Single replacements in a minibinder against a DUF1904 domain-containing protein

The target was a DUF1904 domain-containing protein, possibly represented here by just one domain. Its site was a helical surface on which nonpolar side chains lay alongside charged, mostly acidic ones.

Target sequence: MPFVRFTGFEKNVVETAAPAIIECISGIANIPEEIVKIELLHVEKITNSPRSVEIFMFPREEEKHHAIAENINRILEDLGCPHTHIFYVLLNPSLYYKEGQPLKRIPAKTPPEIRL

Starting minibinder, 63 residues: GETPESIYEAVMAQRGSLSLPELLADLRARMRRYRAANPDRLSPVEGARLYVEGFRRVVRAMR

Predicted starting complex, target first:
């Protein structure tokens, strides 16, 4: 389900970084690459703000969240974007809907595999 | 067999012919093959870090 939203970036930078960011999220979080969404937001800054990357995903082990953020920062630094602020919006799978249906409707006898 | 260093060298041998995006796409393909051929050598986190280091080397070499 991940959405990765870039604010304050040039489109070409995001296009160049996207395959590497997708590979990192997919590999570390063990999810299909095709469900990682890379999006560029156009915003009007009212106060001063740094470049930011907002990562919407389901919770993983803390170490995986650290590793994803570290790798994204390393990618962006070398593309001319140091000082990027990266943060998570961790979602509750029972409050995530596709076509009006929550993902967590499947009875869970084993750990739920809600990693889409 | 292939190593991260030999992969980097093979990618960079093409720098006179390929653009940065093309070099990075070739790196990605080669790194995926390397990890697939060595499934027990690297955890997913280690594999991601290795790929990102290769990515950064190529970008730095191309400015």
């Amino acid at each position: 389900m991940p959405f990765v939203r870039f604010t304050g970036f040039e489109k070409n930078v995001v296009e160049t970084a996207a395959p590497a960011i997708i590979e990192c999220i997919s590999g570390i979080a063990n999810i299909p690459e095709e469900i990682v969404k890379i999006e560029l937001l156009h915003v009007e800054k009212i106060t001063n703000s740094p470049r930011s990357v907002e990562i919407f995903m389901f919770p993983r082990e803390e170490e995986k969240h650290h590793a994803i953020a570290e790798n994204i920062n390393r990618i962006l630094e070398d593309l001319g974007c140091p000082h990027t602020h990266i943060f998570y919006v961790l979602l509750n799978p029972s409050l995530y809907y596709k076509e009006g249906q929550p993902l967590k409707r499947i009875p869970a006898k084993t750990p739920p595999e809600i990693r889409l | 067999g292939e190593t991260p260093e030999s992969i980097y060298e093979a990618v960079m041998a093409q720098r006179g012919s390929l653009s940065l995006p093309e070099l990075l796409a070739d790196l990605r393909a080669r790194m995926r093959r390397y990890r697939a051929a060595n499934p027990d050598r690297l955890s997913p986190v280690e594999g991601a870090r290795l790929y990102v280091e290769g990515f950064r080397r190529v970008v730095r070499a191309m400015r």

Every statement about binding below came from a prediction, and neither the structures nor the outcomes were measured.

In the starting model, binder helix 3 laid V45, A48, Y51, V52, F55 and V59 along a surface that included target A20, C24, I28, I75 and L79. Charged residues on the same helix met target E70, R74, E77 and D78, while arginines on helix 2 reached target E23 and E33. Each mutant carried one replacement in the binder and was compared with the reference, meaning the best design up to that point.

1. R28M was computed to be highly unfavorable relative to the starting design. On helix 2, R28 had rested against target P19 and formed salt bridges with E23 and E33. Methionine is long and flexible but uncharged, so the missing charge was a likely cause. The mutant could not be placed reliably on the target, which left its contacts unknown.

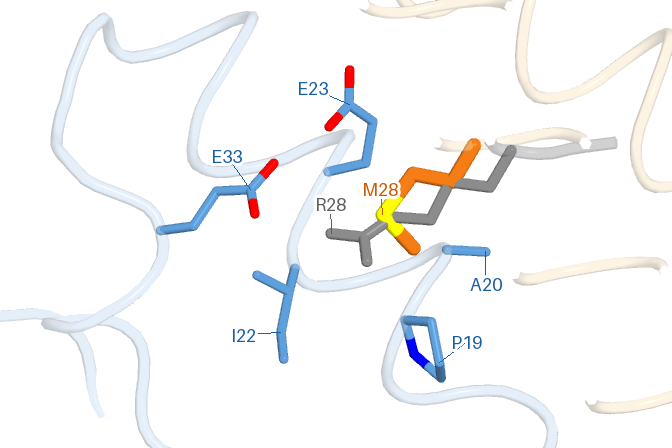
R28M near target P19, E23 and E33, with the old side chain in gray, the new one in orange and target residues in blue. These views use one predicted model apiece and draw its polar contacts as dashes; only those that persist from model to model count as bonds in the text.

2. R56M was expected to hurt binding severely. This helix 3 arginine had lain against target R74 and D78 and paired with the carboxylates of E77 and D78. No dependable arrangement emerged for the mutant complex, but the result suggested that attraction to the acids outweighed any repulsion from target R74.

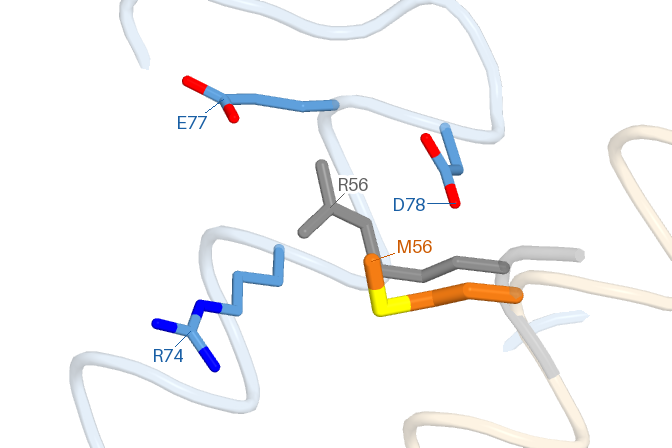
R56M beside target R74, E77 and D78.

3. The Y51L mutant was expected to be a much weaker binder. The tyrosine on helix 3 had covered target A20 and E23, whereas with leucine the binder's position became uncertain. A shorter, branched side chain may have been unable to replace the reach and flat face of the ring.

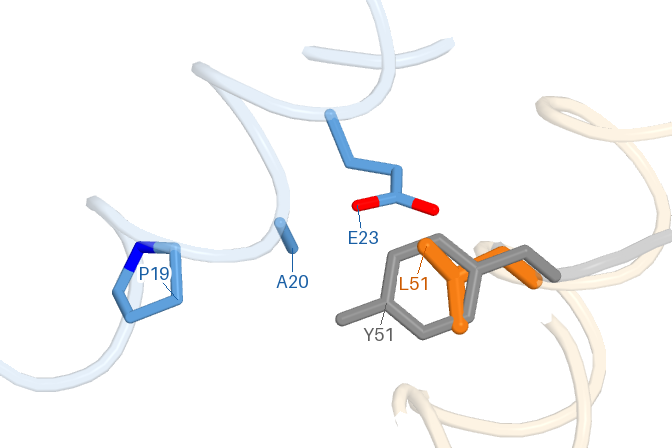
Y51L laid onto the earlier design's pose, with target P19, A20 and E23.

4. V52N was computed to be strongly unfavorable. Valine, in the middle of helix 3, had touched target N71, R74 and I75; asparagine kept only N71, to which it formed a hydrogen bond. Binder R56 lost its salt bridge to target D78 and V59 its contact there, although R63 gained a hydrogen bond to that residue's backbone. The new polar bonds apparently could not make up for valine's nonpolar fit.

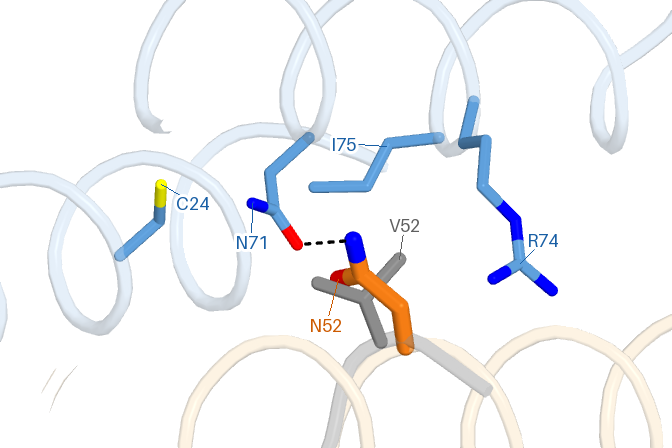
V52N among target C24, N71, R74 and I75.

5. P39A was expected to help, and this mutant became the reference. Position 39 lay in the loop between helices 2 and 3, where neither proline nor alanine made lasting contact with the target. Far along the chain, binder R63 gained a salt bridge with target D78. Removing proline's backbone constraint may have let the helices settle differently, but no local contact explained the gain.

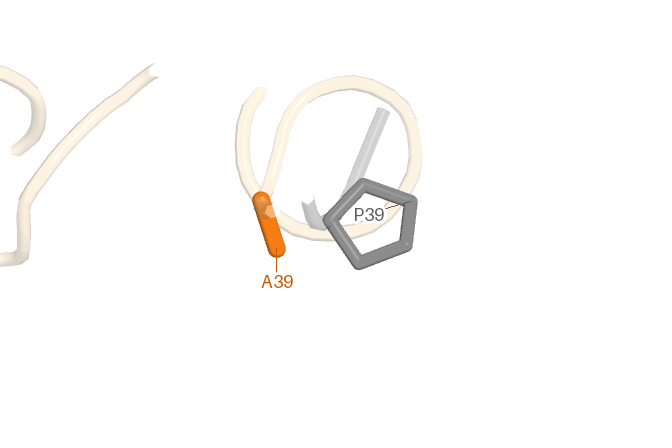
P39A, with no target residue close enough to be drawn.

6. R60Y, made on the P39A reference, was expected to hurt greatly. Near the end of helix 3, arginine had leaned on target D78 and formed a salt bridge with it, while tyrosine found no consistent partner. Contacts from binder R28 to target P19, V45 to A67 and E53 to R74 also disappeared, suggesting that this charge pair helped to seat the wider interface.

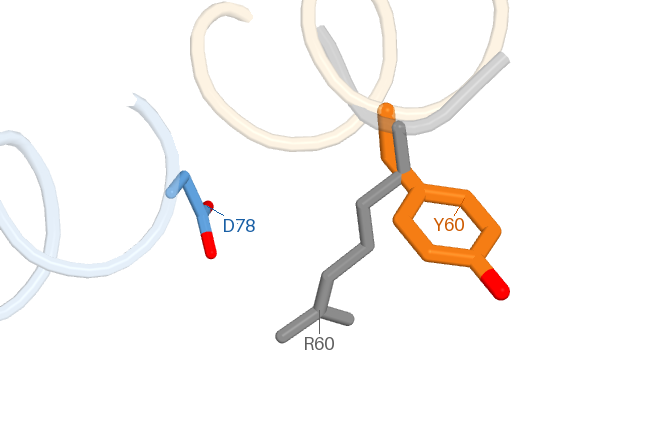
R60Y next to target D78.

7. With A48N, the design was expected to be a far weaker binder. In the reference, this helix 3 alanine touched only target I28. Asparagine retained that contact, reached C24 and formed a hydrogen bond with N71. Stripping water from an amide beside nonpolar residues probably cost more than the added interactions returned.

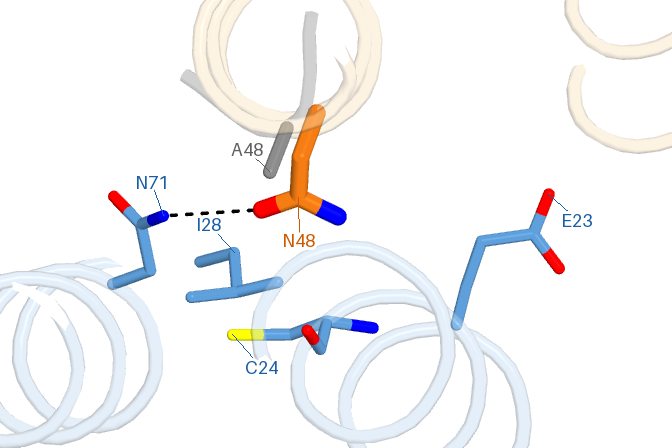
A48N with target E23, C24, I28 and N71.

8. R28V was computed to be very unfavorable. Short, neutral valine had no means of reproducing arginine's salt bridges to target E23 and E33, and the model gave no trustworthy placement of the binder. Together with R28M, this pointed to a need for positive charge on a long side chain.

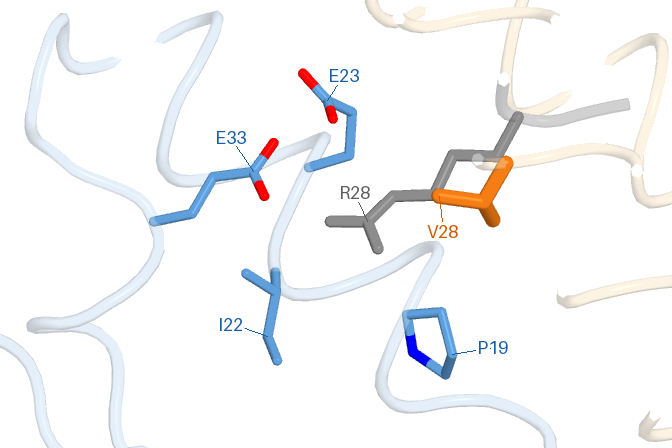
R28V near target P19, I22, E23 and E33.

9. V52F was expected to hurt by a wide margin. Valine had nestled against target N71, R74 and I75, and the mutant complex was too uncertain for contacts to be assigned. Since phenylalanine is also nonpolar, its bulk was the more plausible problem. Read alongside V52N, the result implied that both size and polarity mattered here.

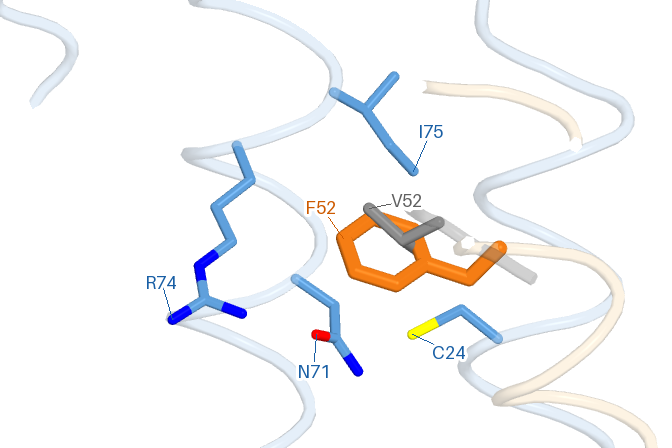
V52F beside target C24, N71, R74 and I75.

10. F55L gave a mutant that was expected to be a much weaker binder. From helix 3, the phenylalanine ring had spanned a nonpolar patch formed by target A20, I75 and L79. No convincing bound arrangement was found with leucine, which preserved the hydrophobic character but may have been too small to bridge the patch.

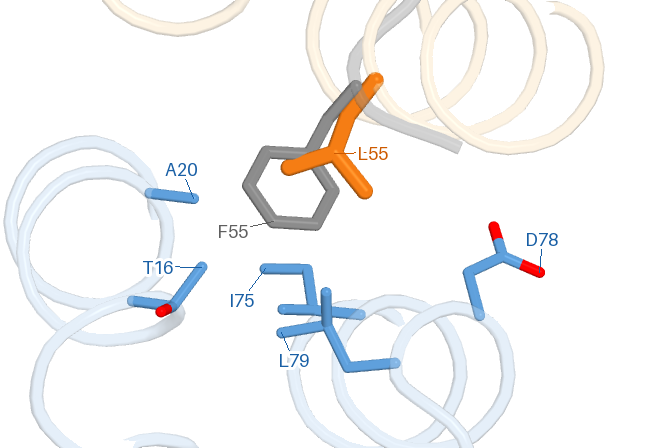
F55L among target T16, A20, I75, D78 and L79.

11. V45I was computed to be favorable and was carried forward with P39A as the new reference. Near the start of helix 3, valine had contacted target I28 and A67. Isoleucine held on to these and extended to E63 and K64. Its extra carbon presumably filled spare room at the edge of the site while preserving valine's branched, nonpolar shape.

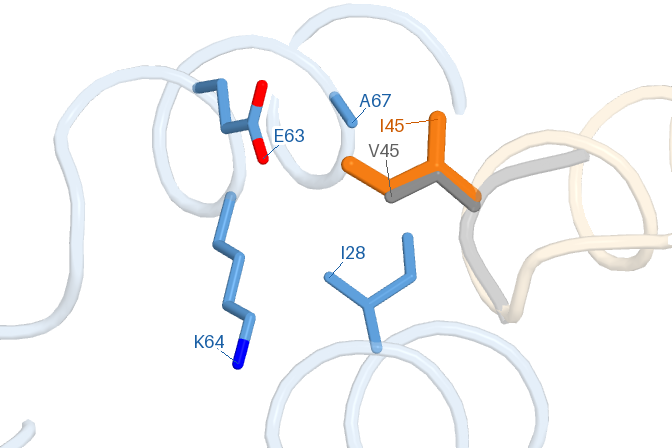
V45I with target I28, E63, K64 and A67.

12. Against that reference, R56Y was expected to hurt badly. Arginine had formed salt bridges with target E77 and D78 and a hydrogen bond to the backbone of R74; tyrosine merely rested on D78. Binder V59 and R60 also lost their hold on target D78, though R35 gained contact with E23. As with R56M, a large neutral side chain seemed a poor substitute for a cation facing these acids.

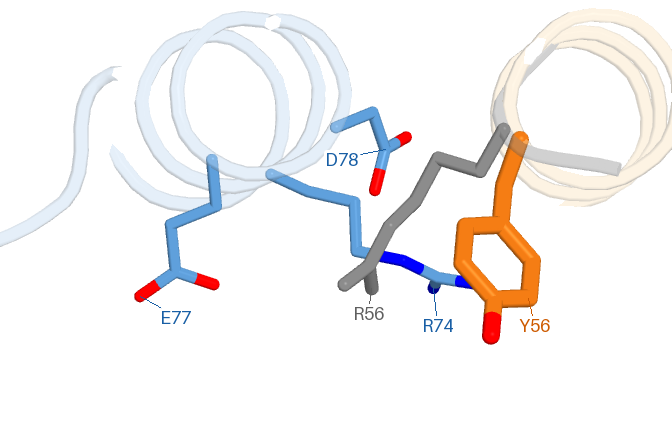
R56Y next to target R74, E77 and D78.

13. E53W was computed to be unfavorable. The helix 3 glutamate only grazed target R74 in the reference, and tryptophan made no persistent target contact. Binder V52 lost its contact with R74, and binder R49 was no longer close to that residue. The glutamate may therefore have helped to position the target arginine, or the bulky indole may have displaced it.

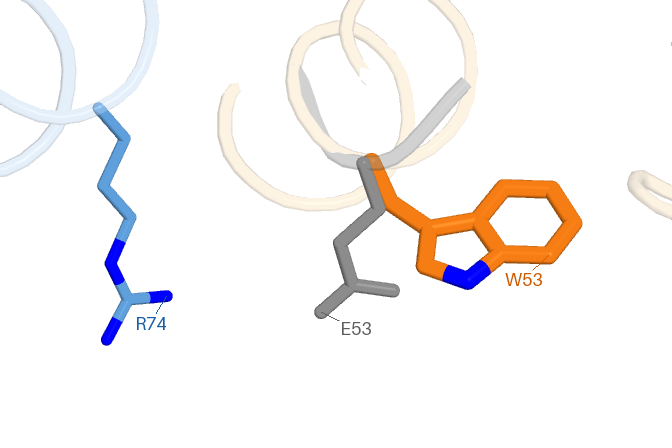
E53W beside target R74.

14. The V52A mutant was expected to be a far weaker binder. Alanine still touched target N71 and I75 but fell short of R74. Elsewhere, binder F55 picked up target T16 and binder R28 left P19, consistent with a shift in seating. With polar, larger and smaller replacements all faring poorly, the space appeared closely matched to valine.

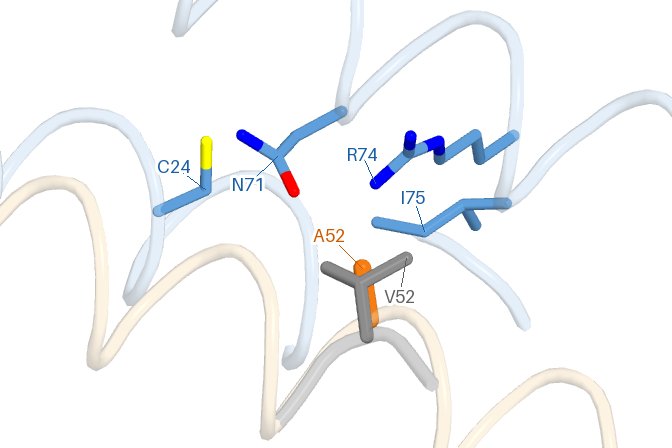
V52A with target C24, N71, R74 and I75.

15. A48M was expected to give a stronger binder, and it joined P39A and V45I in the reference. Where alanine had reached only target I28, methionine stretched across E23, C24, G27 and I28, and binder R35 also settled against E23. The contrast with A48N suggested that this part of the target had room for a larger side chain, provided it was flexible and nonpolar.

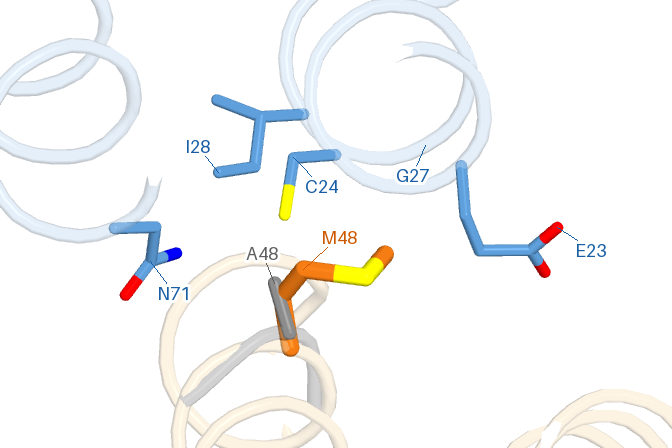
A48M among target E23, C24, G27, I28 and N71.

16. F55M was computed to be markedly unfavorable, falling far behind the updated reference. Methionine maintained contact with target A20 and I75 but gave up L79. As with leucine, hydrophobicity alone seemed insufficient, and the breadth of the aromatic ring was probably what allowed the whole patch to be covered.

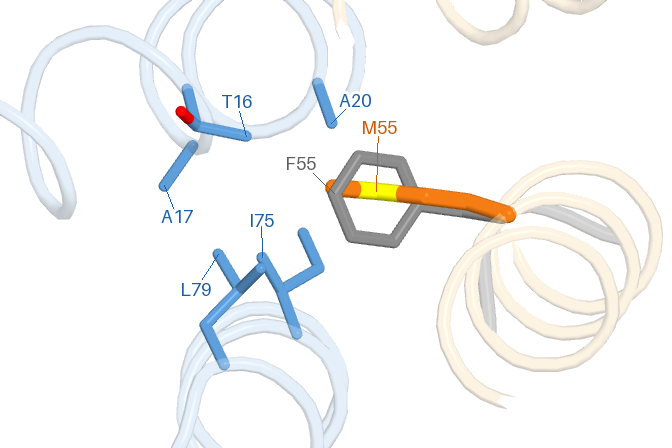
F55M near target T16, A17, A20, I75 and L79.

17. P44D was computed to be about neutral, so the reference kept its proline. At the beginning of helix 3, proline and aspartate alike only brushed target G27 and I28. Such a peripheral position presumably left the new carboxylate in water, with little to gain or lose at the interface.

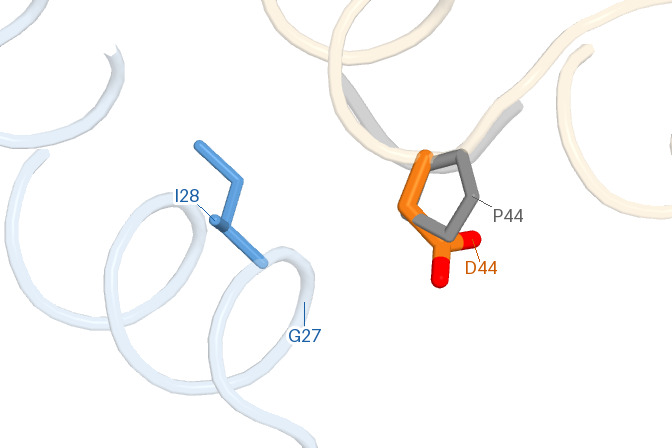
P44D beside target G27 and I28.

18. V59E was expected to hurt. Late in helix 3, valine had sat against target D78 and L79; glutamate stayed on L79 but brought a negative charge close to D78. Binder F55 lost target L79, and binder R56 lost its bonds to E77 and the R74 backbone. Repulsion between the carboxylates likely disturbed this end of the helix.

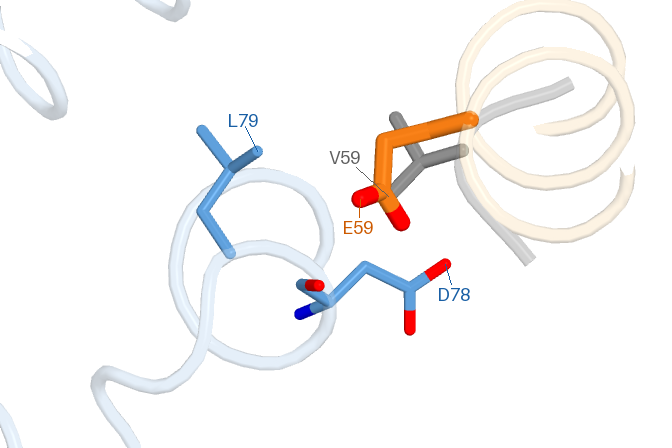
V59E next to target D78 and L79.

19. I45R was computed to be highly unfavorable. Isoleucine had contacted target I28, E63, K64 and A67, of which arginine retained only A67, making no salt bridge with E63. Binder R49 also lost its salt bridge to target E70, and R56 its close packing with D78. Despite the nearby acid, the position appeared to suit a compact nonpolar side chain.

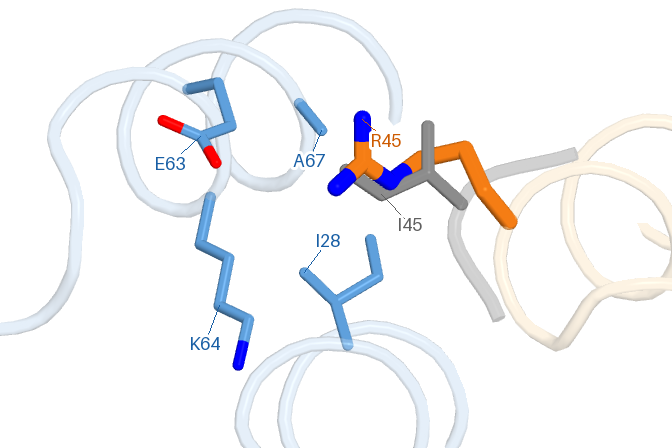
I45R with target I28, E63, K64 and A67.

The best design overall was mutant 15, which combined P39A, V45I and A48M. It was expected to be a much stronger binder than the starting design, and its interface was modelled with confidence.

Final sequence: GETPESIYEAVMAQRGSLSLPELLADLRARMRRYRAANADRLSPIEGMRLYVEGFRRVVRAMR

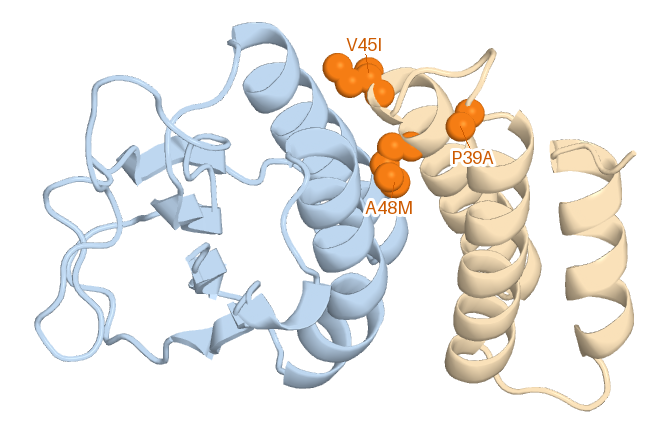
The whole final complex, with the target in pale blue, the binder in pale orange and the side chains changed by P39A, V45I and A48M as orange spheres.

For this target, the predictions favored a closely fitted nonpolar face on binder helix 3. That meant isoleucine at 45 against target I28 and A67, methionine at 48 across C24, G27 and I28, and valine at 52 against N71, R74 and I75. Aromatic rings were preferred at 51, over target A20 and E23, and at 55, over A20, I75 and L79. Valine suited position 59 better than glutamate did.

Around that face, the predictions favored arginines opposite the target's acids: binder R28 with E23 and E33, R56 with E77 and D78, and R60 with D78. Binder R32, R35, R49 and R63 also formed salt bridges in the final model, but their importance was not tested. Glutamate was preferred to tryptophan at 53, near target R74, and alanine to proline at loop position 39, while position 44 tolerated aspartate. The changes to avoid, by these predictions, were neutral replacements of R28, R56 or R60, loss of either aromatic ring, a larger or smaller residue at 52, and polar or charged side chains within the nonpolar face, even where they added a hydrogen bond.